# Fitting a minibinder along a partly oily, partly charged helix

How does a binder cover a strip of aromatic and aliphatic side chains while accommodating the charges beside it? That is the problem posed by this largely helical site on a helix-turn-helix domain-containing protein from Bacteroidales. All structures and outcomes here are computed predictions, untested by experiment.

Target sequence: MYIDKDDFTAWMERIMDRFDMQDKKIDRVINGRNCLDGEELLDNQDLCLLLKVAPRTLTRYRKKGILPFLMLDGRCYYRATDVHKLIREKTD

Starting binder sequence: SMYFLRELKKLKKRIINNFGKVLKYIEIKGLSEKALQRIKFLYNRTMSALNALINYLEEVPEPEEAIKQRKLKSFLGAIEGYFDYVDFLQQ

Predicted complex (target, then binder):
Amino acid sequence: MYIDKDDFTAWMERIMDRFDMQDKKIDRVINGRNCLDGEELLDNQDLCLLLKVAPRTLTRYRKKGILPFLMLDGRCYYRATDVHKLIREKTD
Amino acid sequence: SMYFLRELKKLKKRIINNFGKVLKYIEIKGLSEKALQRIKFLYNRTMSALNALINYLEEVPEPEEAIKQRKLKSFLGAIEGYFDYVDFLQQ
Repeated sequence: MYIDKDDFTAWMERIMDRFDMQDKKIDRVINGRNCLDGEELLDNQDLCLLLKVAPRTLTRYRKKGILPFLMLDGRCYYRATDVHKLIREKTD
Repeated sequence: SMYFLRELKKLKKRIINNFGKVLKYIEIKGLSEKALQRIKFLYNRTMSALNALINYLEEVPEPEEAIKQRKLKSFLGAIEGYFDYVDFLQQ
């Protein structure tokens, strides 16, 4: 009934453990299918770091149609394969 | 009160990051639109309860214990439902 500080701390530790276990399983799918079936998704922050560009540059790339993207719940994501293709094209 | 607020804000950041990963998981696995709508509902319910609790603790100088307990229980129930559905999606 009443949740004291010790109860709350125990709940928090269990919740964090559940996050850790779920993250491990999800990361295996996102990253660990790497060679065969996995499809890594990057977000805007990942691309800014990878391409060394400002966010407005990504907006320009999307508008020009040279950067394929997808929307998941109003958030913009990119397939790693599309990003790597763009990088190869720009360095060639 | 400072202890609870600090831990709740830490948890808020963790939930946001987890939801982003779940969205990526749903796309990669090609799960249904129904699964996407269900996880969005559970996430929004969890965040609403969490924000209500955080806002109450931040904005009320002397929080009433009964109100704090009600909001805390609401949040804990919501996040448990979120976790259970994420586990279900991975089966």

The 91-residue binder meets the target with its first and third helices. Each step mutates the reference, meaning the best design so far.

## The first helix and target Phe8

What is the predicted consequence of p.Glu27Asn, at a first-helix position with no steady target contact? Probably no change in engagement. Asparagine finds no lasting partner either, so the charge seems dispensable, and the starting design remains the reference.

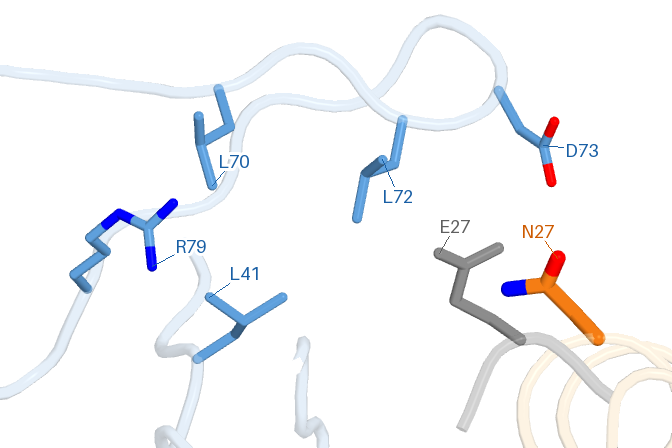
The p.Glu27Asn site, with the old side chain gray, the new one orange, and target Leu41, Leu70, Leu72, Asp73 and Arg79 blue. Dashes in these pictures mark polar contacts in a single prediction; a bond that most other predictions lack is treated as absent in the text.

Which word describes the modelled effect of p.Phe4Glu, replacing a first-helix ring that rests against target Lys5 and Phe8? Improvement. Glu4 touches Phe8 but not Lys5, and binder Glu7 now reaches target Met12. A polar side chain may suit this end of the helix better than a bulky ring, although no salt bridge to Lys5 appears. This variant becomes the reference.

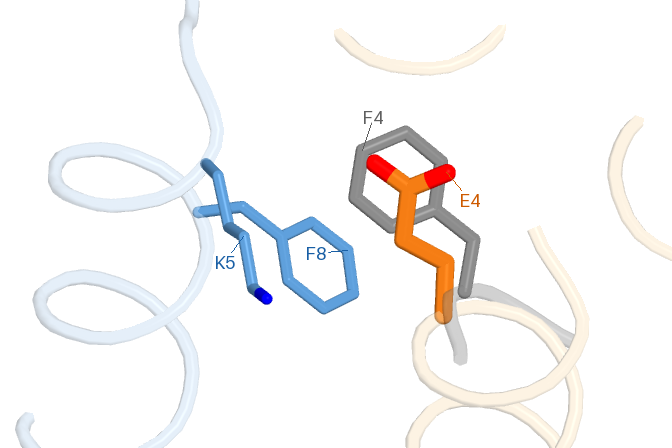
The p.Phe4Glu mutation beside target Lys5 and Phe8.

Does p.Leu8Ile, reshaping a first-helix side chain that leans on target Phe8, improve or worsen predicted binding? Neither; it looks neutral. Isoleucine keeps that contact, while binder Leu11 loses touch with target Phe19. Either branching pattern apparently fits, and Leu8 stays.

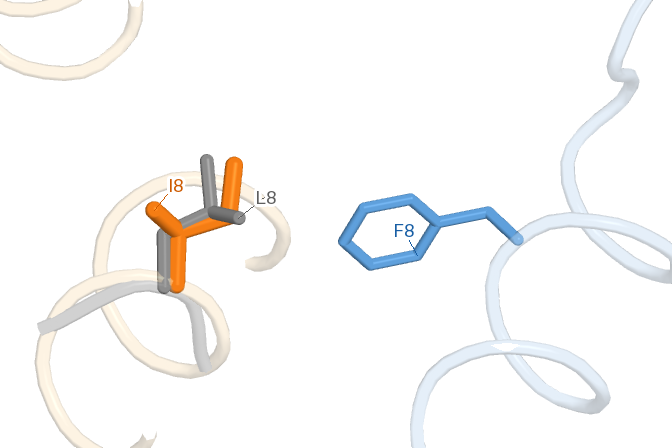
The p.Leu8Ile mutation beside target Phe8, with the old binder laid onto the new pose.

In the model, does p.Leu8Phe, at the same contact with target Phe8, tighten or loosen the complex? It loosens it. The new ring touches target Phe8 and Trp11, and binder Leu72 and Phe75 also reach Trp11. However, hydrogen bonds from binder Tyr3 to target Thr9 and from binder Glu65 to target Tyr2 disappear, as does binder Glu7's contact with Met12. Since leucine and isoleucine both fit, the larger ring may disturb how the helices sit. Leu8 is retained.

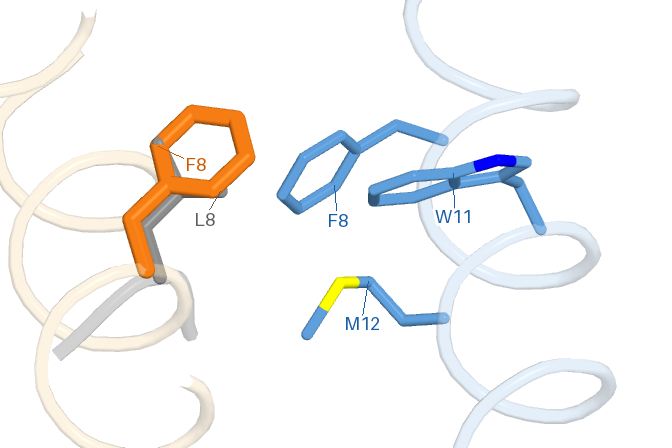
The p.Leu8Phe mutation among target Phe8, Trp11 and Met12.

## The target's N-terminus and the charged rim

Is p.Lys73Phe expected to leave less affinity than the reference has, given that this third-helix lysine touches target Met1 and Ile3 and hydrogen-bonds to the Met1 backbone? No, about the same. Phenylalanine lies against both residues without the hydrogen bond, suggesting that the bond adds little or that packing replaces it. Lys73 stays.

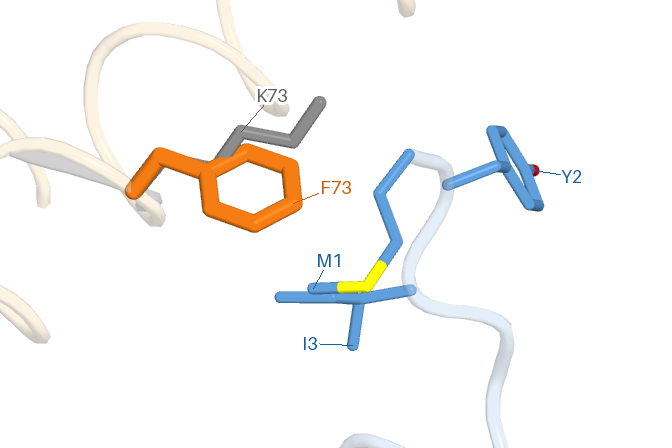
The p.Lys73Phe mutation near target Met1, Tyr2 and Ile3, with the old binder overlaid on the new pose.

Would you keep or drop p.Lys21Leu, which replaces a first-helix lysine that pairs with target Asp27 and touches Ile30? Either way; predicted binding hardly shifts. Leucine gives up the salt bridge and rests against target Asp23 and Ile30. Salt bridges at a rim compete with water, which may explain why this one is dispensable. The reference stands.

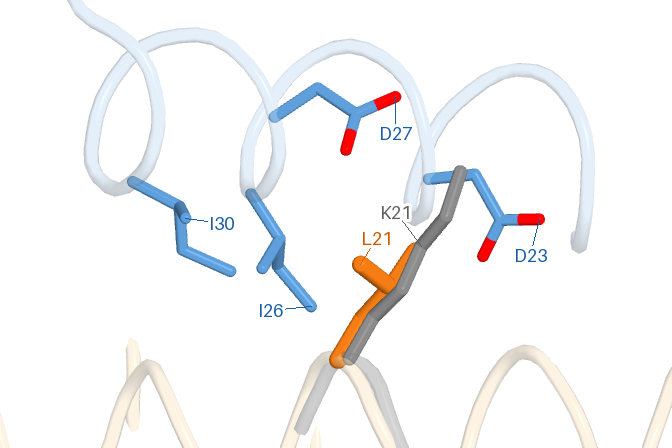
The p.Lys21Leu mutation with target Asp23, Ile26, Asp27 and Ile30.

What would you predict for p.Ala35Asp/p.Glu80Lys, where second-helix Ala35 has no steady target contact and third-helix Glu80 touches target Trp11 and pairs with Arg18? Engagement is probably unchanged in the model. Neither new residue holds a target contact. Glu80's interactions seem nonessential, though the paired mutations could mask each other, and neither is carried forward.

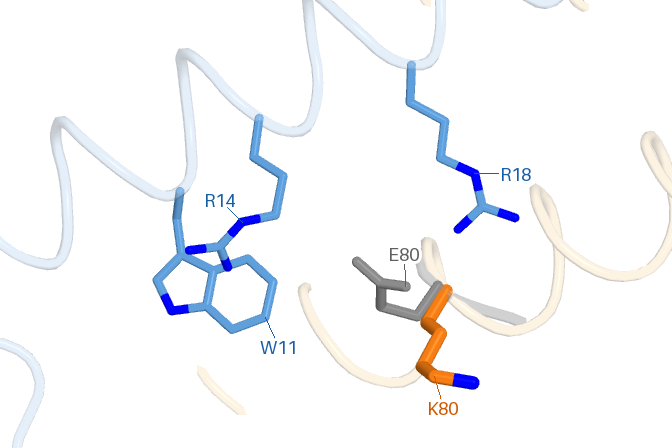
The p.Glu80Lys mutation with target Trp11, Arg14 and Arg18.

What computed effect on binding follows p.Glu62Tyr, at a binder loop position with no lasting target partner? None. Tyrosine also stays out of contact, presumably too far away for its ring to matter, and the reference is unchanged.

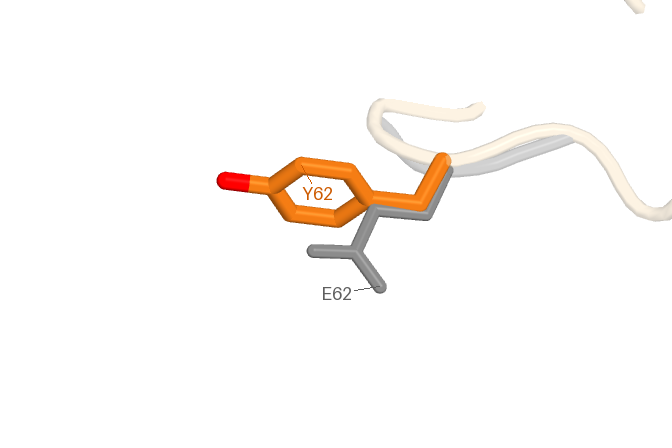
The p.Glu62Tyr site, with the old binder laid onto the new pose and no target residue close enough to draw.

Can you tell whether p.Asp87Gln helps or harms predicted binding, when this third-helix aspartate forms a salt bridge with target Arg18 and a hydrogen bond with Gln22? It does neither. Glutamine hydrogen-bonds to Arg18 and lets go of Gln22. A neutral polar partner appears sufficient here, and Asp87 stays.

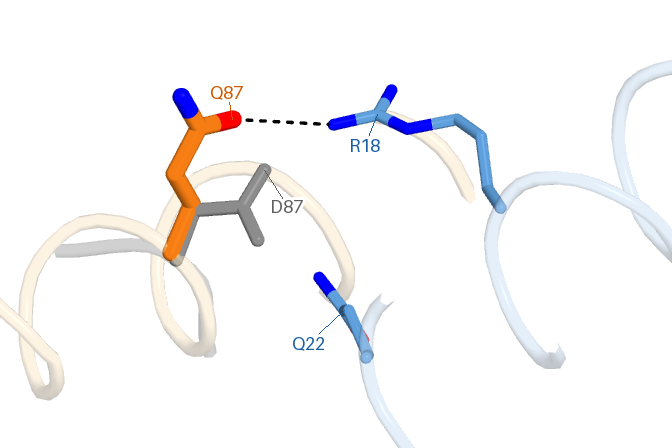
The p.Asp87Gln mutation beside target Arg18 and Gln22.

Does p.Lys21Arg, changing the lysine that meets target Asp27 and Ile30, tighten or loosen the modelled complex? Neither; it holds about as well. Arginine forms salt bridges with target Asp23 and Asp27 but leaves Ile30, and binder Glu80 gains a bridge to target Arg14. With lysine, leucine and arginine all comparable, charge pairing at position 21 seems to decide little. Lys21 remains.

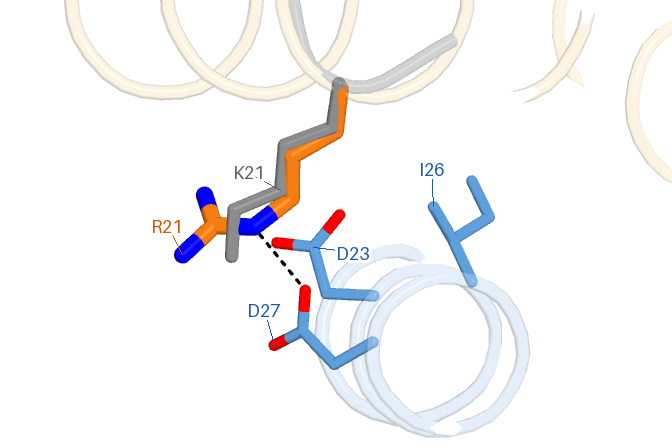
The p.Lys21Arg mutation near target Asp23, Ile26 and Asp27, with the old binder overlaid on the new pose.

## The centre around target Ile15 and Phe19

Does p.Leu11Val, shortening a first-helix residue that touches target Met12, Ile15 and Phe19, leave less predicted affinity than the reference has? No, the variant holds more. Valine contacts only Ile15, which binder Phe75 now reaches too. The smaller side chain may let neighbouring residues settle more comfortably against the target. Val11 joins Glu4 in the reference.

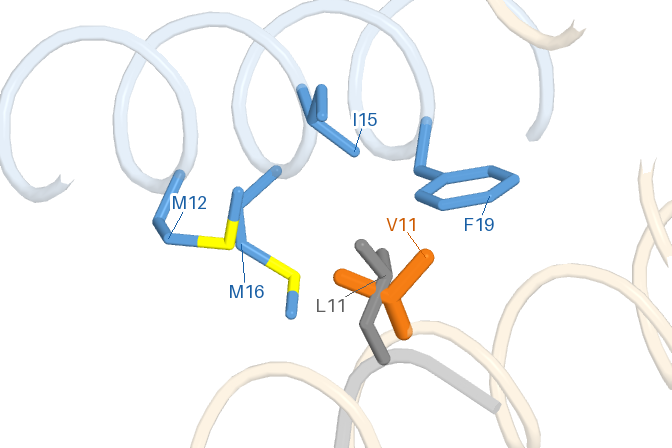
The p.Leu11Val mutation among target Met12, Ile15, Met16 and Phe19.

Would you keep or drop p.Ile15Leu/p.Phe83Leu, where first-helix Ile15 touches target Phe19, and third-helix Phe83 lies against target Ile15, Arg18, Phe19 and Gln22? Keep it; predicted binding improves. Both leucines contact Phe19. Leu83 still touches Arg18, preserves a backbone hydrogen bond with Gln22 and adds one with Arg18. Binder Asn18 gains a hydrogen bond to target Gln22, while binder Lys21 loses a salt bridge to Asp23. The leucines may fit better around Phe19, but neither can be credited alone. Both enter the reference.

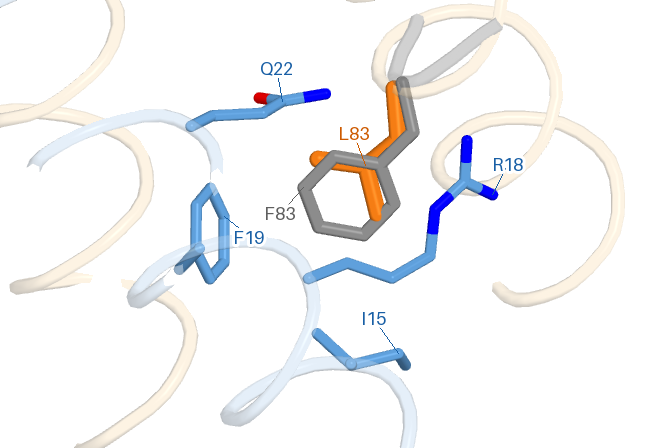
The p.Phe83Leu mutation with target Ile15, Arg18, Phe19 and Gln22.

## The flanks of the hydrophobic strip

How should engagement respond to p.Lys73His/p.Asp84Leu in the third helix, where Lys73 touches target Met1 and bonds to its backbone, and Asp84 pairs with target Arg18? The prediction is essentially no change. Histidine keeps the Met1 interactions and reaches Ile3, while Leu84 only grazes Arg18. Binder Glu80 leaves target Trp11, and binder Leu83 loses its backbone hydrogen bond with Arg18. These changes may be minor or may cancel, and neither mutation is adopted.

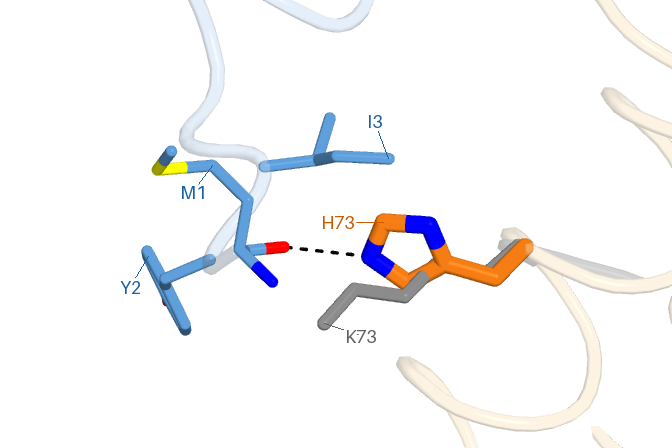
The p.Lys73His mutation beside target Met1, Tyr2 and Ile3.

What verdict sums up the predicted effect of p.Asn18Tyr, replacing a first-helix residue that touches target Phe19 and hydrogen-bonds to Gln22 and Asp23? Decline. Tyrosine spreads across target Phe19, Gln22, Asp23 and Ile26, keeping the bond to Gln22 but not to Asp23. Binder Arg14 loses its salt bridge to Asp23, while binder Lys21 gains one and stops resting against Asp27. The ring probably disrupts a polar network that suits a compact amide, and Asn18 stays.

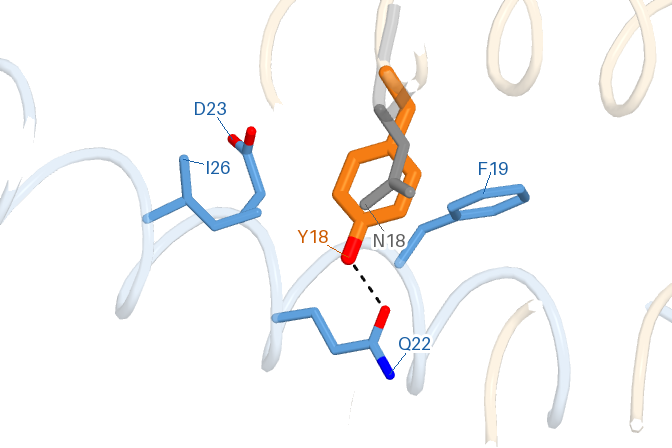
The p.Asn18Tyr mutation among target Phe19, Gln22, Asp23 and Ile26.

Is computed binding better or worse with p.Phe75Tyr, which adds a hydroxyl to a third-helix ring that just brushes target Met12? Neither; it looks neutral. Tyrosine settles against Met12 as binder Glu7 loses it. Binder Glu80 pairs with target Arg14, and binder Leu83 reaches target Ile15. The contacts do not explain why these gains bring no benefit. Phe75 remains.

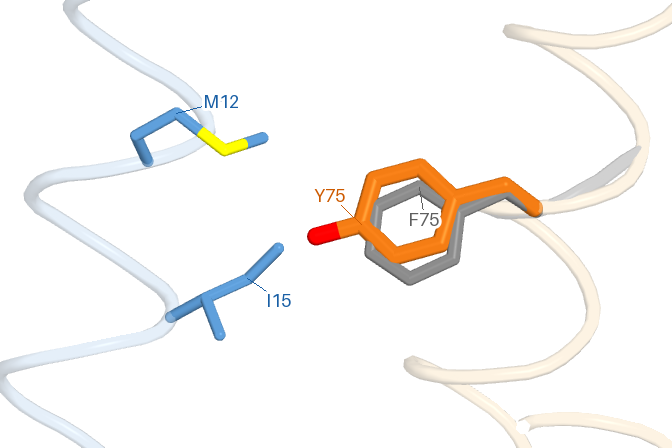
The p.Phe75Tyr mutation near target Met12 and Ile15, with the old binder laid onto the new pose.

Does the modelled complex tighten or loosen with p.Lys73Ile, replacing the lysine that touches target Met1 and bonds to its backbone? Neither; it is about as stable. Isoleucine keeps the contact without the hydrogen bond, which fits the tolerance seen with phenylalanine and histidine. Lys73 stays.

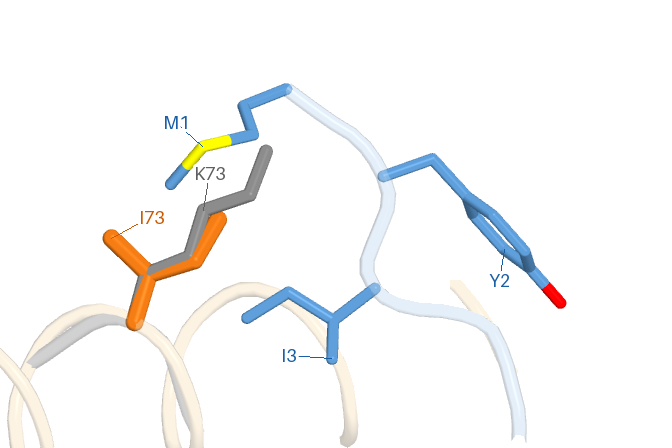
The p.Lys73Ile mutation beside target Met1, Tyr2 and Ile3.

## The whole interface

The best design in the series carries p.Phe4Glu/p.Leu11Val/p.Ile15Leu/p.Phe83Leu. It is predicted to bind far better than the start, and its interface is modelled with confidence.

Final binder sequence: SMYELRELKKVKKRLINNFGKVLKYIEIKGLSEKALQRIKFLYNRTMSALNALINYLEEVPEPEEAIKQRKLKSFLGAIEGYLDYVDFLQQ

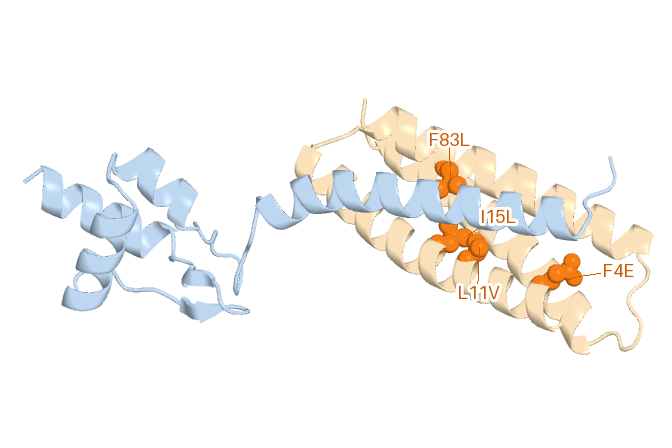
The final complex, with the target pale blue, the binder pale orange and side chains that differ from the start as orange spheres.

What does this target want from a binder? The predictions favor modest aliphatic side chains along its hydrophobic strip: leucine or isoleucine at binder position 8 against target Phe8, valine at 11 against target Ile15, and leucines together at 15 and 83 around target Phe19. Binder Leu72, Leu76 and Ile79 also cover the strip, and Tyr25 meets target Ile26 and Val29, though none of these is varied.

At the edges, the predictions favor glutamate over phenylalanine at binder position 4, and a compact asparagine at 18 bonding to target Gln22 and Asp23. Binder Arg14 pairs with target Asp20 and Asp23, and binder Asp84 and Asp87 with target Arg18, but positions 21, 73 and 87 tolerate the alternatives tried. The mutations to avoid are those placing large rings at 8 and 18, which touch more of the target yet cost hydrogen bonds and weaken predicted binding.